# A nanobody against a RelE/ParE family toxin

The target is an Actinomycetes RelE/ParE family toxin from a type II toxin-antitoxin system: MSYRPTLTGRALNQFYDLQQDAAAYRALMERLLRLVEEPWDAWPVQPPAGEPKFREAHFGEHGNGLISFYVDDATETVRIFNLVWIA

The starting binder is a 125-residue nanobody: EVQLVESGGGVVQPGGSLRLSCAASGFPLSTSSNYWYRQAAGIERELIASIFRSGTTLYVDSVKGRFTISRDNSENTMYLQMNSLRAEDTGLYYCAKLTIVPLPSPDDYELQFYWGQGTLVTVSS

Computed backbone of the complex, before any changes:
Amino acid sequence: MSYRPTLTGRALNQFYDLQQDAAAYRALMERLLRLVEEPWDAWPVQPPAGEPKFREAHFGEHGNGLISFYVDDATETVRIFNLVWIA
Amino acid sequence: EVQLVESGGGVVQPGGSLRLSCAASGFPLSTSSNYWYRQAAGIERELIASIFRSGTTLYVDSVKGRFTISRDNSENTMYLQMNSLRAEDTGLYYCAKLTIVPLPSPDDYELQFYWGQGTLVTVSS
């Protein structure tokens, strides 16, 4: 089952910025495929009590990247609102 | 209608070479970022090579120096030249396109992946 990945405008700008770093972009693109297939296989954002749909996923060989998103099962979407890479 | 059709897969011995093709229709390859992925049995799809609109290329470390992505805009075809093939290169190879579509809601954009059907590469002695 695949969820539709969507981005806020801020996350879209961050997505474009990551394309300038080969390692970051490669890692992100690989993680996105897993994210859309298994959106709940990610860390809950603290404190997620009562609203566990806010998640974080790390990416990159050393965990340098972070995707912040929430999962909407009703529309089968993953809405990404933050993308960070620490070089 | 966006379509991607891979070809060129087959059986090859270790150390051998193959050239995969991805014929695109419904859009010019020059206007998008395009990718090669591979999938071995029981494993998630792995991005192995990218070619951006600018022509800039990116590769995963395991294929650097062995694989080359390229495109021919006059034929609207993308290629993956695979040299020095190894058993771990066995898998189903997909070409892919990523499109970013503004949605009706404000501040909302969808990433849409388009995939070919895949071409099988088997590296065995």

Numbering is sequential along each chain, not by an antibody scheme. The target's helices present Leu12, Phe15, Tyr25, Met29 and Leu33 to the nanobody's loops and framework, with Gln19 and Gln20 near CDR2. Alongside, the target strand from Arg4 to Leu7 pairs with the CDR3 backbone, close to target Arg79. All structures here are modelled, and all effects on binding are predicted from them rather than measured.

## CDR3 along the strand and helices

The first design carries L111P. Binder Leu111 makes a backbone hydrogen bond with target Pro5 and rests against Pro5 and Leu7. With proline introduced, predicted affinity falls far below the baseline, the best design so far. No reliable pose emerges, but proline lacks an amide hydrogen and probably disrupts the strand pairing.

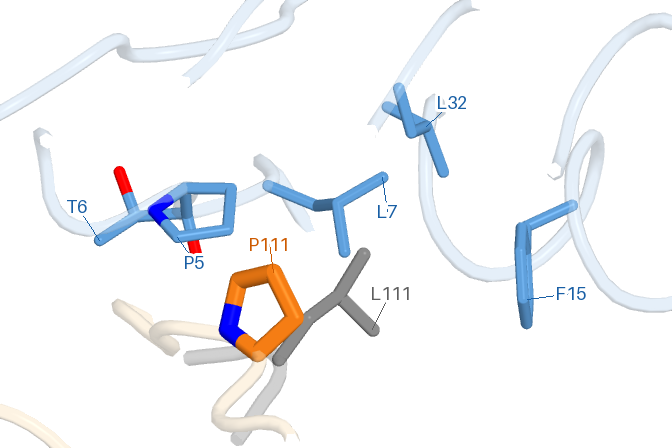
L111P overlaid on the baseline pose near target Pro5 and Leu7, with the old side chain gray, the new one orange and target residues blue. Each close-up shows one of several predicted models, with close polar atoms joined by dashes; the discussion ignores those that don't recur across predictions.

L98D and F113R change binder Leu98, which touches target Phe15 and Met29, and binder Phe113, which covers target Met29 and Leu33. The pair is predicted to weaken binding greatly, and the binder cannot be placed with confidence. Burying charges against this hydrophobic patch is the likely cost, though neither mutation is tested alone.

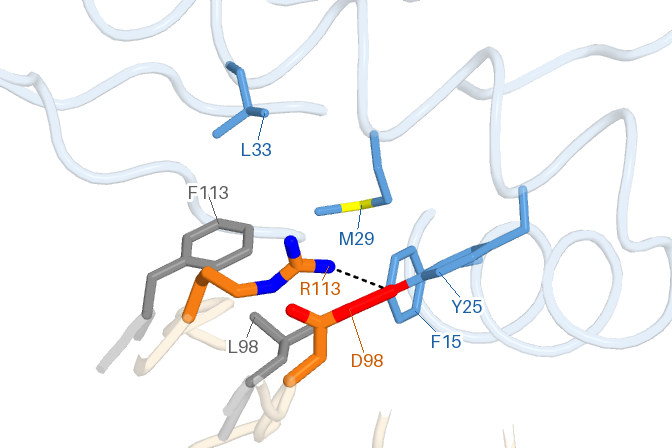
L98D and F113R beside target Phe15, Met29 and Leu33.

T56K and T99D replace two binder threonines without steady target contacts. This design is expected to engage the target more strongly, and both mutations enter the baseline. Binder Lys56 only grazes target Gln19 and Gln20, while binder Asp99 finds no lasting partner, so the contacts do not explain the gain.

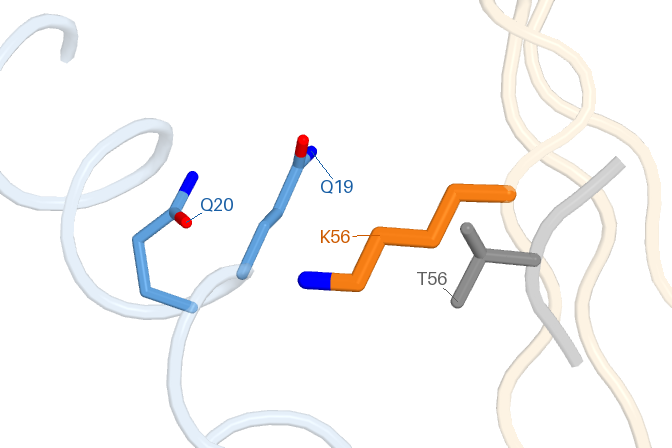
T56K beside target Gln19 and Gln20.

## The hydrophobic face and its edges

F52T replaces a CDR2 ring lying against target Gln19 and Tyr25. The change seems to hurt predicted binding. Thr52 makes no steady contact, and binder Leu47 loses a backbone hydrogen bond to target Glu30. Threonine is probably too short to reach the helices.

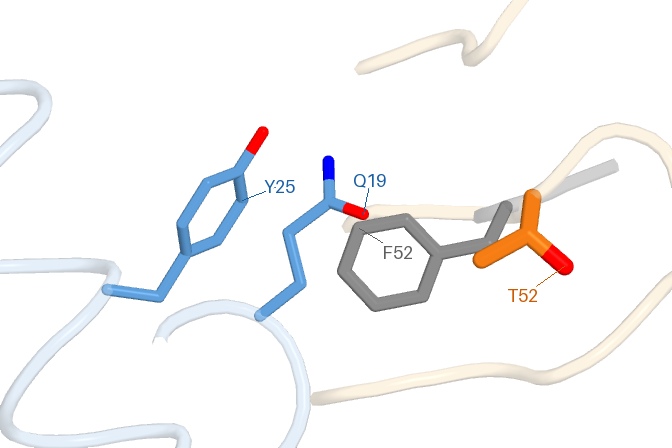
F52T beside target Gln19 and Tyr25.

L111Y returns to the binder leucine nestled against target Pro5 and Leu7. In the prediction it underperforms the baseline by a wide margin, with no dependable pose. Tyrosine retains the backbone amide, so here the likelier trouble is a bulky, polar-tipped ring in a space suited to leucine.

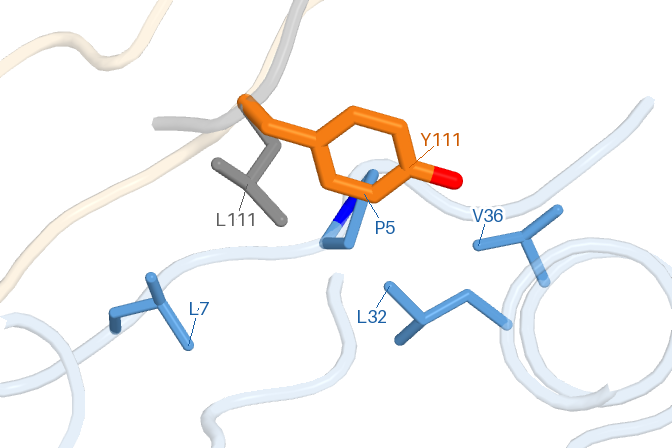
L111Y overlaid on the baseline pose near target Pro5, Leu7, Leu32 and Val36.

S50Y and L98W enlarge binder Ser50, which brushes target Tyr25, and binder Leu98, which meets target Phe15 and Met29. With both introduced, computed affinity drops steeply. Tyr50 contacts target Tyr25 and hydrogen-bonds to the Ala22 backbone, while Trp98 trades target Phe15 for Leu32. Binder Tyr35 and Phe113 both lose target Met29, suggesting that the added bulk displaces its neighbours.

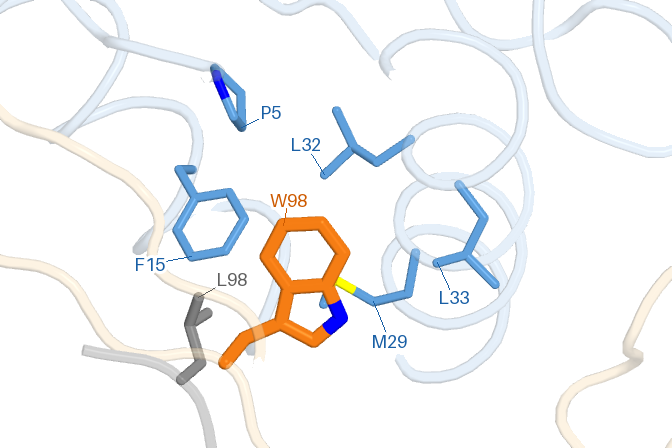
L98W among target Phe15, Met29, Leu32 and Leu33.

## The strand pairing

L98P and Y109F alter that same Leu98 and binder Tyr109, which pairs its backbone with target Leu7 and lies over Thr8, Gly9 and Leu12. Together they are predicted to weaken binding severely, leaving the pose uncertain. Proline may distort the base of CDR3, but this design cannot separate the two effects.

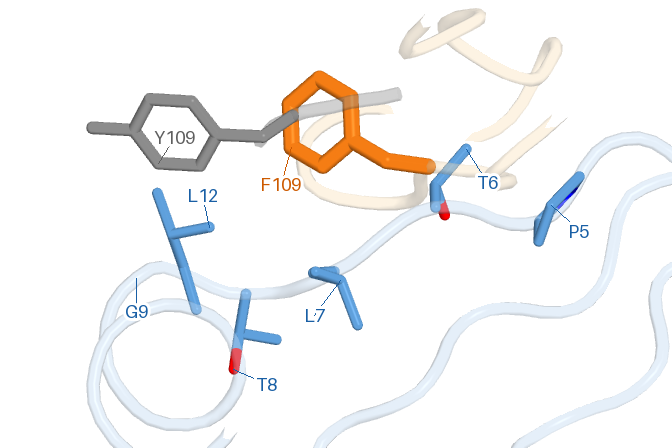
Y109F overlaid on the baseline pose near target Leu7, Thr8, Gly9 and Leu12.

Y109L changes only the tyrosine over target Thr8, Gly9 and Leu12. The variant is modelled to engage far less strongly than the baseline, and no convincing pose appears. Leucine's particular shape may suit this stretch of loop poorly, though there are no contacts to confirm it.

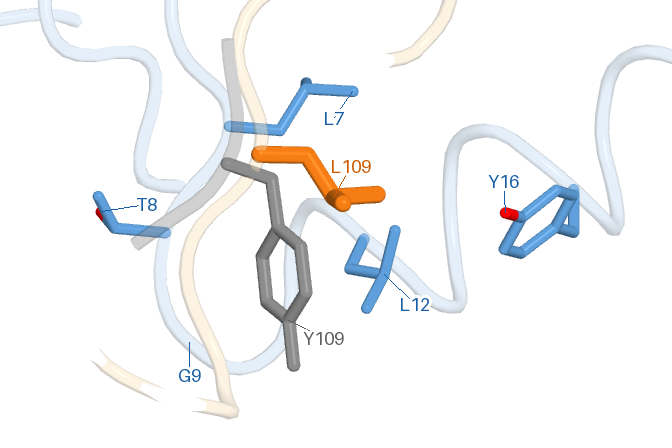
Y109L beside target Leu7, Gly9, Leu12 and Tyr16.

E110D shortens binder Glu110, which touches target Arg4 and Thr6 and forms a salt bridge with the arginine. The change appears to reduce predicted affinity. Asp110 keeps the bridge but loses target Thr6, so side-chain reach or backbone preference may matter more than charge.

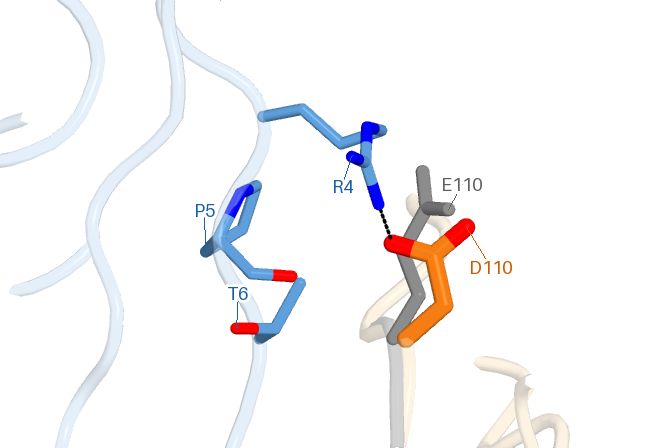
E110D beside target Arg4, Pro5 and Thr6.

## CDR2 and the helical face

L58Q puts an amide where binder Leu58 leans on target Ala22. It outperforms the baseline by a large predicted margin and is carried forward. Gln58 keeps that contact and hydrogen-bonds to the backbone of target Gln19, a plausible source of the gain, since leucine's side chain cannot do so. Elsewhere, binder Phe113 gains target Leu32, while binder Glu44 leaves target Arg34.

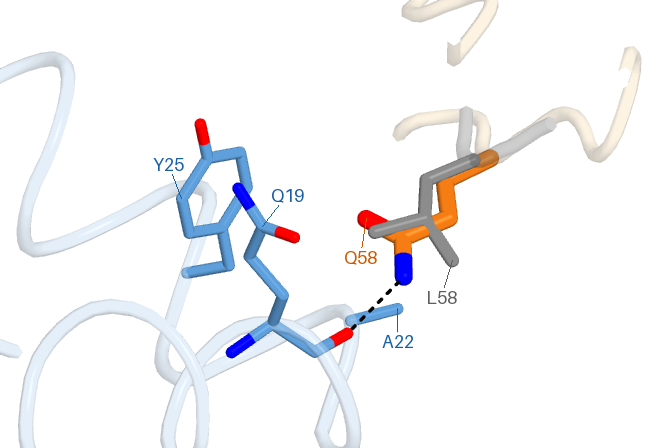
L58Q beside target Gln19, Ala22 and Tyr25.

F52N and D108N replace the binder ring against target Gln19 and Tyr25 and the binder aspartate salt-bridged to target Arg79. With these introduced, predicted affinity falls sharply. Asn52 has no stable partner, Asn108 only skims target Thr6 and Leu7, and binder Asp107 loses its backbone bond to Arg79. Both patches give up contacts, and either could be responsible.

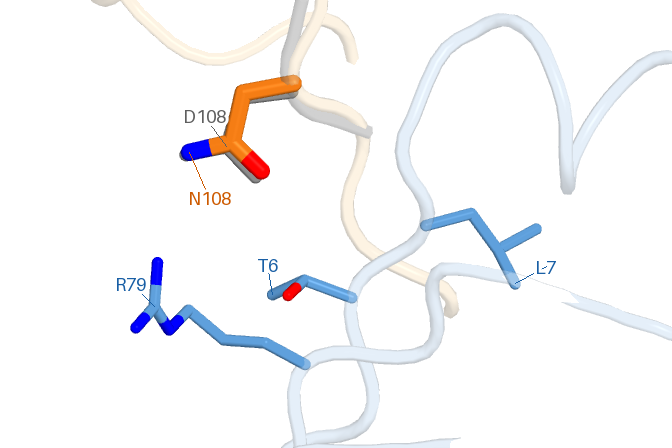
D108N beside target Thr6, Leu7 and Arg79.

F52Y and F113Y add hydroxyls to Phe52 and to binder Phe113, which now spans target Met29, Leu32 and Leu33. The pair is predicted to weaken binding considerably. Tyr52 scarcely reaches target Gln19 and Tyr25, and Tyr113 loses target Leu32. One or both sites probably accommodate a polar tip poorly.

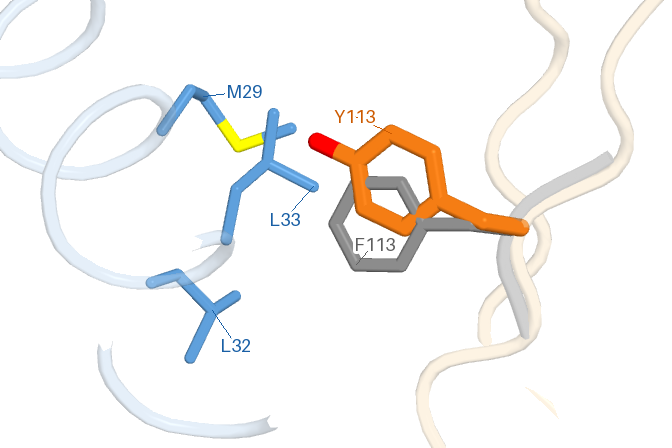
F113Y beside target Met29, Leu32 and Leu33.

## CDR3 around the target's Thr8 loop

D108G and Y109D replace the binder's partner for target Arg79 and its ring over target Thr8, Gly9 and Leu12. This design is expected to engage about as strongly as the baseline, which stays unchanged. The salt bridge disappears, but Asp109 keeps the backbone bond to target Leu7 and the contact with Leu12. In this combination, neither bridge nor ring seems essential.

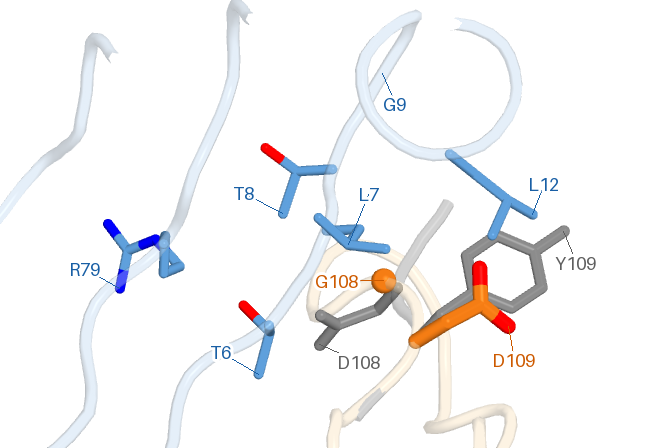
D108G and Y109D beside target Leu7, Thr8, Leu12 and Arg79.

I100R and D107Y come next. Binder Ile100 sits against target Leu12, Phe15 and Tyr16, while binder Asp107 touches target Thr8 and hydrogen-bonds to Gly9 and Arg79. The changes seem to hurt badly in the prediction, and the pose is unresolved. A charge in a hydrophobic site could explain this, as could disturbing the aspartate's hydrogen bonds.

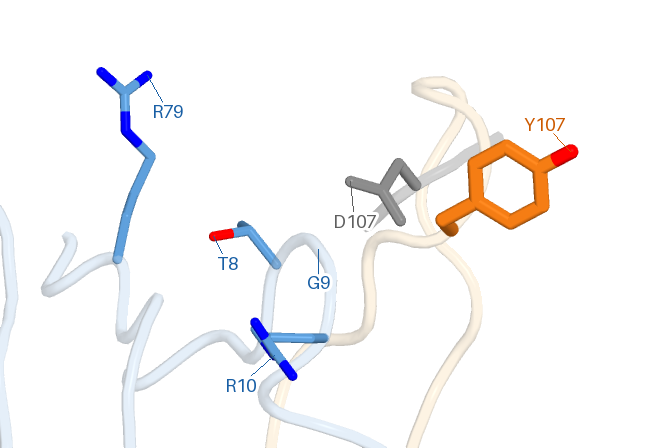
D107Y beside target Thr8, Gly9, Arg10 and Arg79.

L103R and Y109F change binder Leu103, in glancing contact with target Thr6, and the tyrosine over target Thr8, Gly9 and Leu12. The design roughly matches the baseline in computed binding and is not kept. Arg103 meets target Thr6 but approaches the like-charged Arg4, while Phe109 holds target Leu7 and Leu12. This tolerance points to proline as the likelier problem when Y109F accompanies L98P.

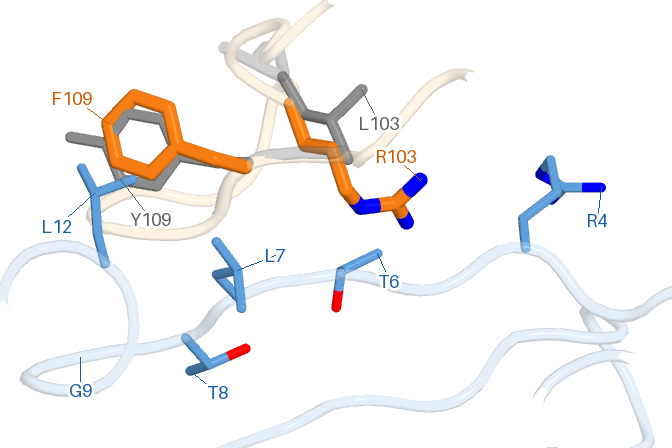
L103R and Y109F beside target Arg4, Thr6, Leu7 and Leu12.

## Around target Tyr25 and Arg4

F52S puts a small polar residue in place of the binder ring against target Gln19 and Tyr25. With serine introduced, modelled affinity drops a long way. Ser52 holds no contact, and binder Leu47 lets go of target Met29 and Glu30. As with threonine, the missing ring probably leaves a gap.

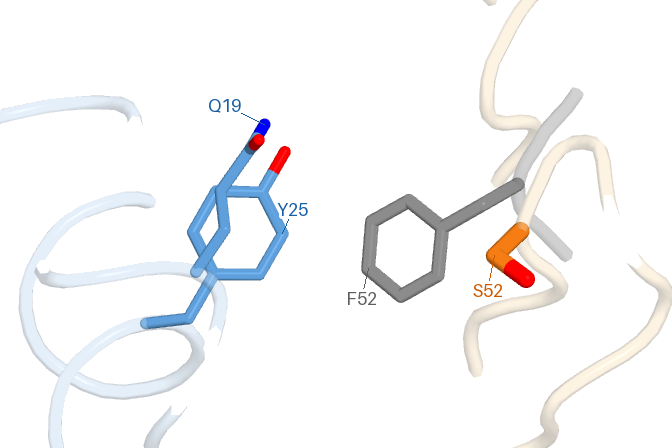
F52S beside target Gln19 and Tyr25.

Y35S and E110L change binder Tyr35, which hydrogen-bonds to target Tyr25 and touches it and Met29, and binder Glu110, which contacts target Thr6 and salt-bridges Arg4. The pair is predicted to strengthen binding and joins the baseline. Ser35 has no steady contact, and Leu110 only brushes the target strand. Elsewhere, binder Leu47 gains target Tyr25 but loses Met29 and Glu30, while binder Lys56 and Asp108 gain hydrogen bonds to target Gln20 and Thr6, respectively. The benefit may come from the binder reseating, and neither mutation can take the credit alone.

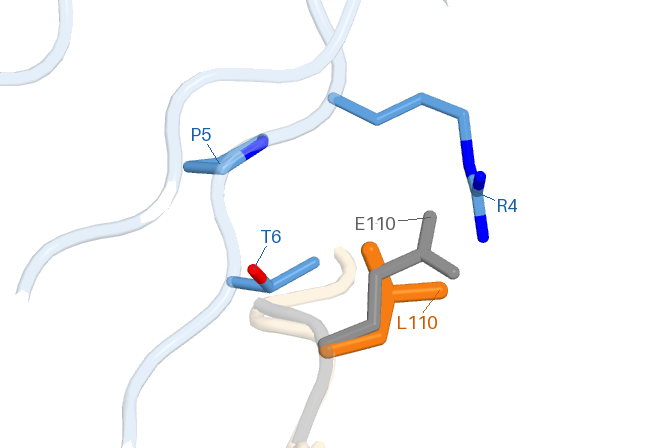
E110L beside target Arg4, Pro5 and Thr6.

## The whole interface

The best design carries Y35S, T56K, L58Q, T99D and E110L. It has a confidently modelled interface and is predicted to bind far better than the starting nanobody.

Its sequence is: EVQLVESGGGVVQPGGSLRLSCAASGFPLSTSSNSWYRQAAGIERELIASIFRSGKTQYVDSVKGRFTISRDNSENTMYLQMNSLRAEDTGLYYCAKLDIVPLPSPDDYLLQFYWGQGTLVTVSS

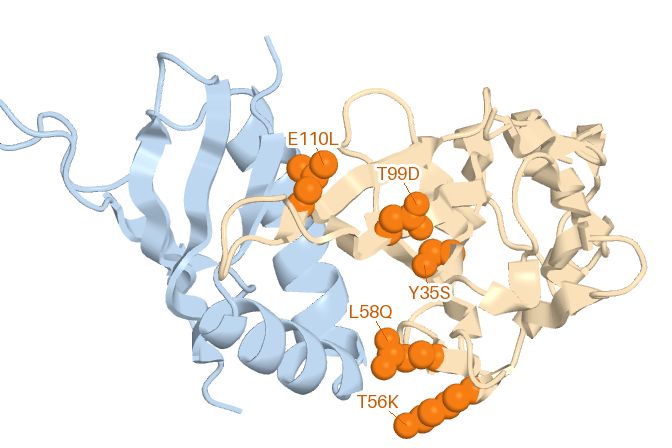
The final complex, with the target pale blue, the binder pale orange and side chains that differ from the start as orange spheres.

The predictions favor a CDR3 whose backbone pairs with target Leu7 and Pro5 through binder positions 109 and 111, with leucine at 111. Position 109 accepts tyrosine and, in the combinations tried, phenylalanine or aspartate, but leucine fares poorly. Against the helices, they favor keeping binder Phe52 and, on evidence from paired mutations, hydrophobic Leu98, Ile100 and Phe113.

At the polar rim, the clearest preference is for binder Gln58, which reaches the backbone of target Gln19. The salt bridges from binder positions 108 and 110 appear dispensable in some combinations. The changes to avoid are proline in the paired strand, small polar residues at binder position 52, and added charge or bulk against the target's hydrophobic face.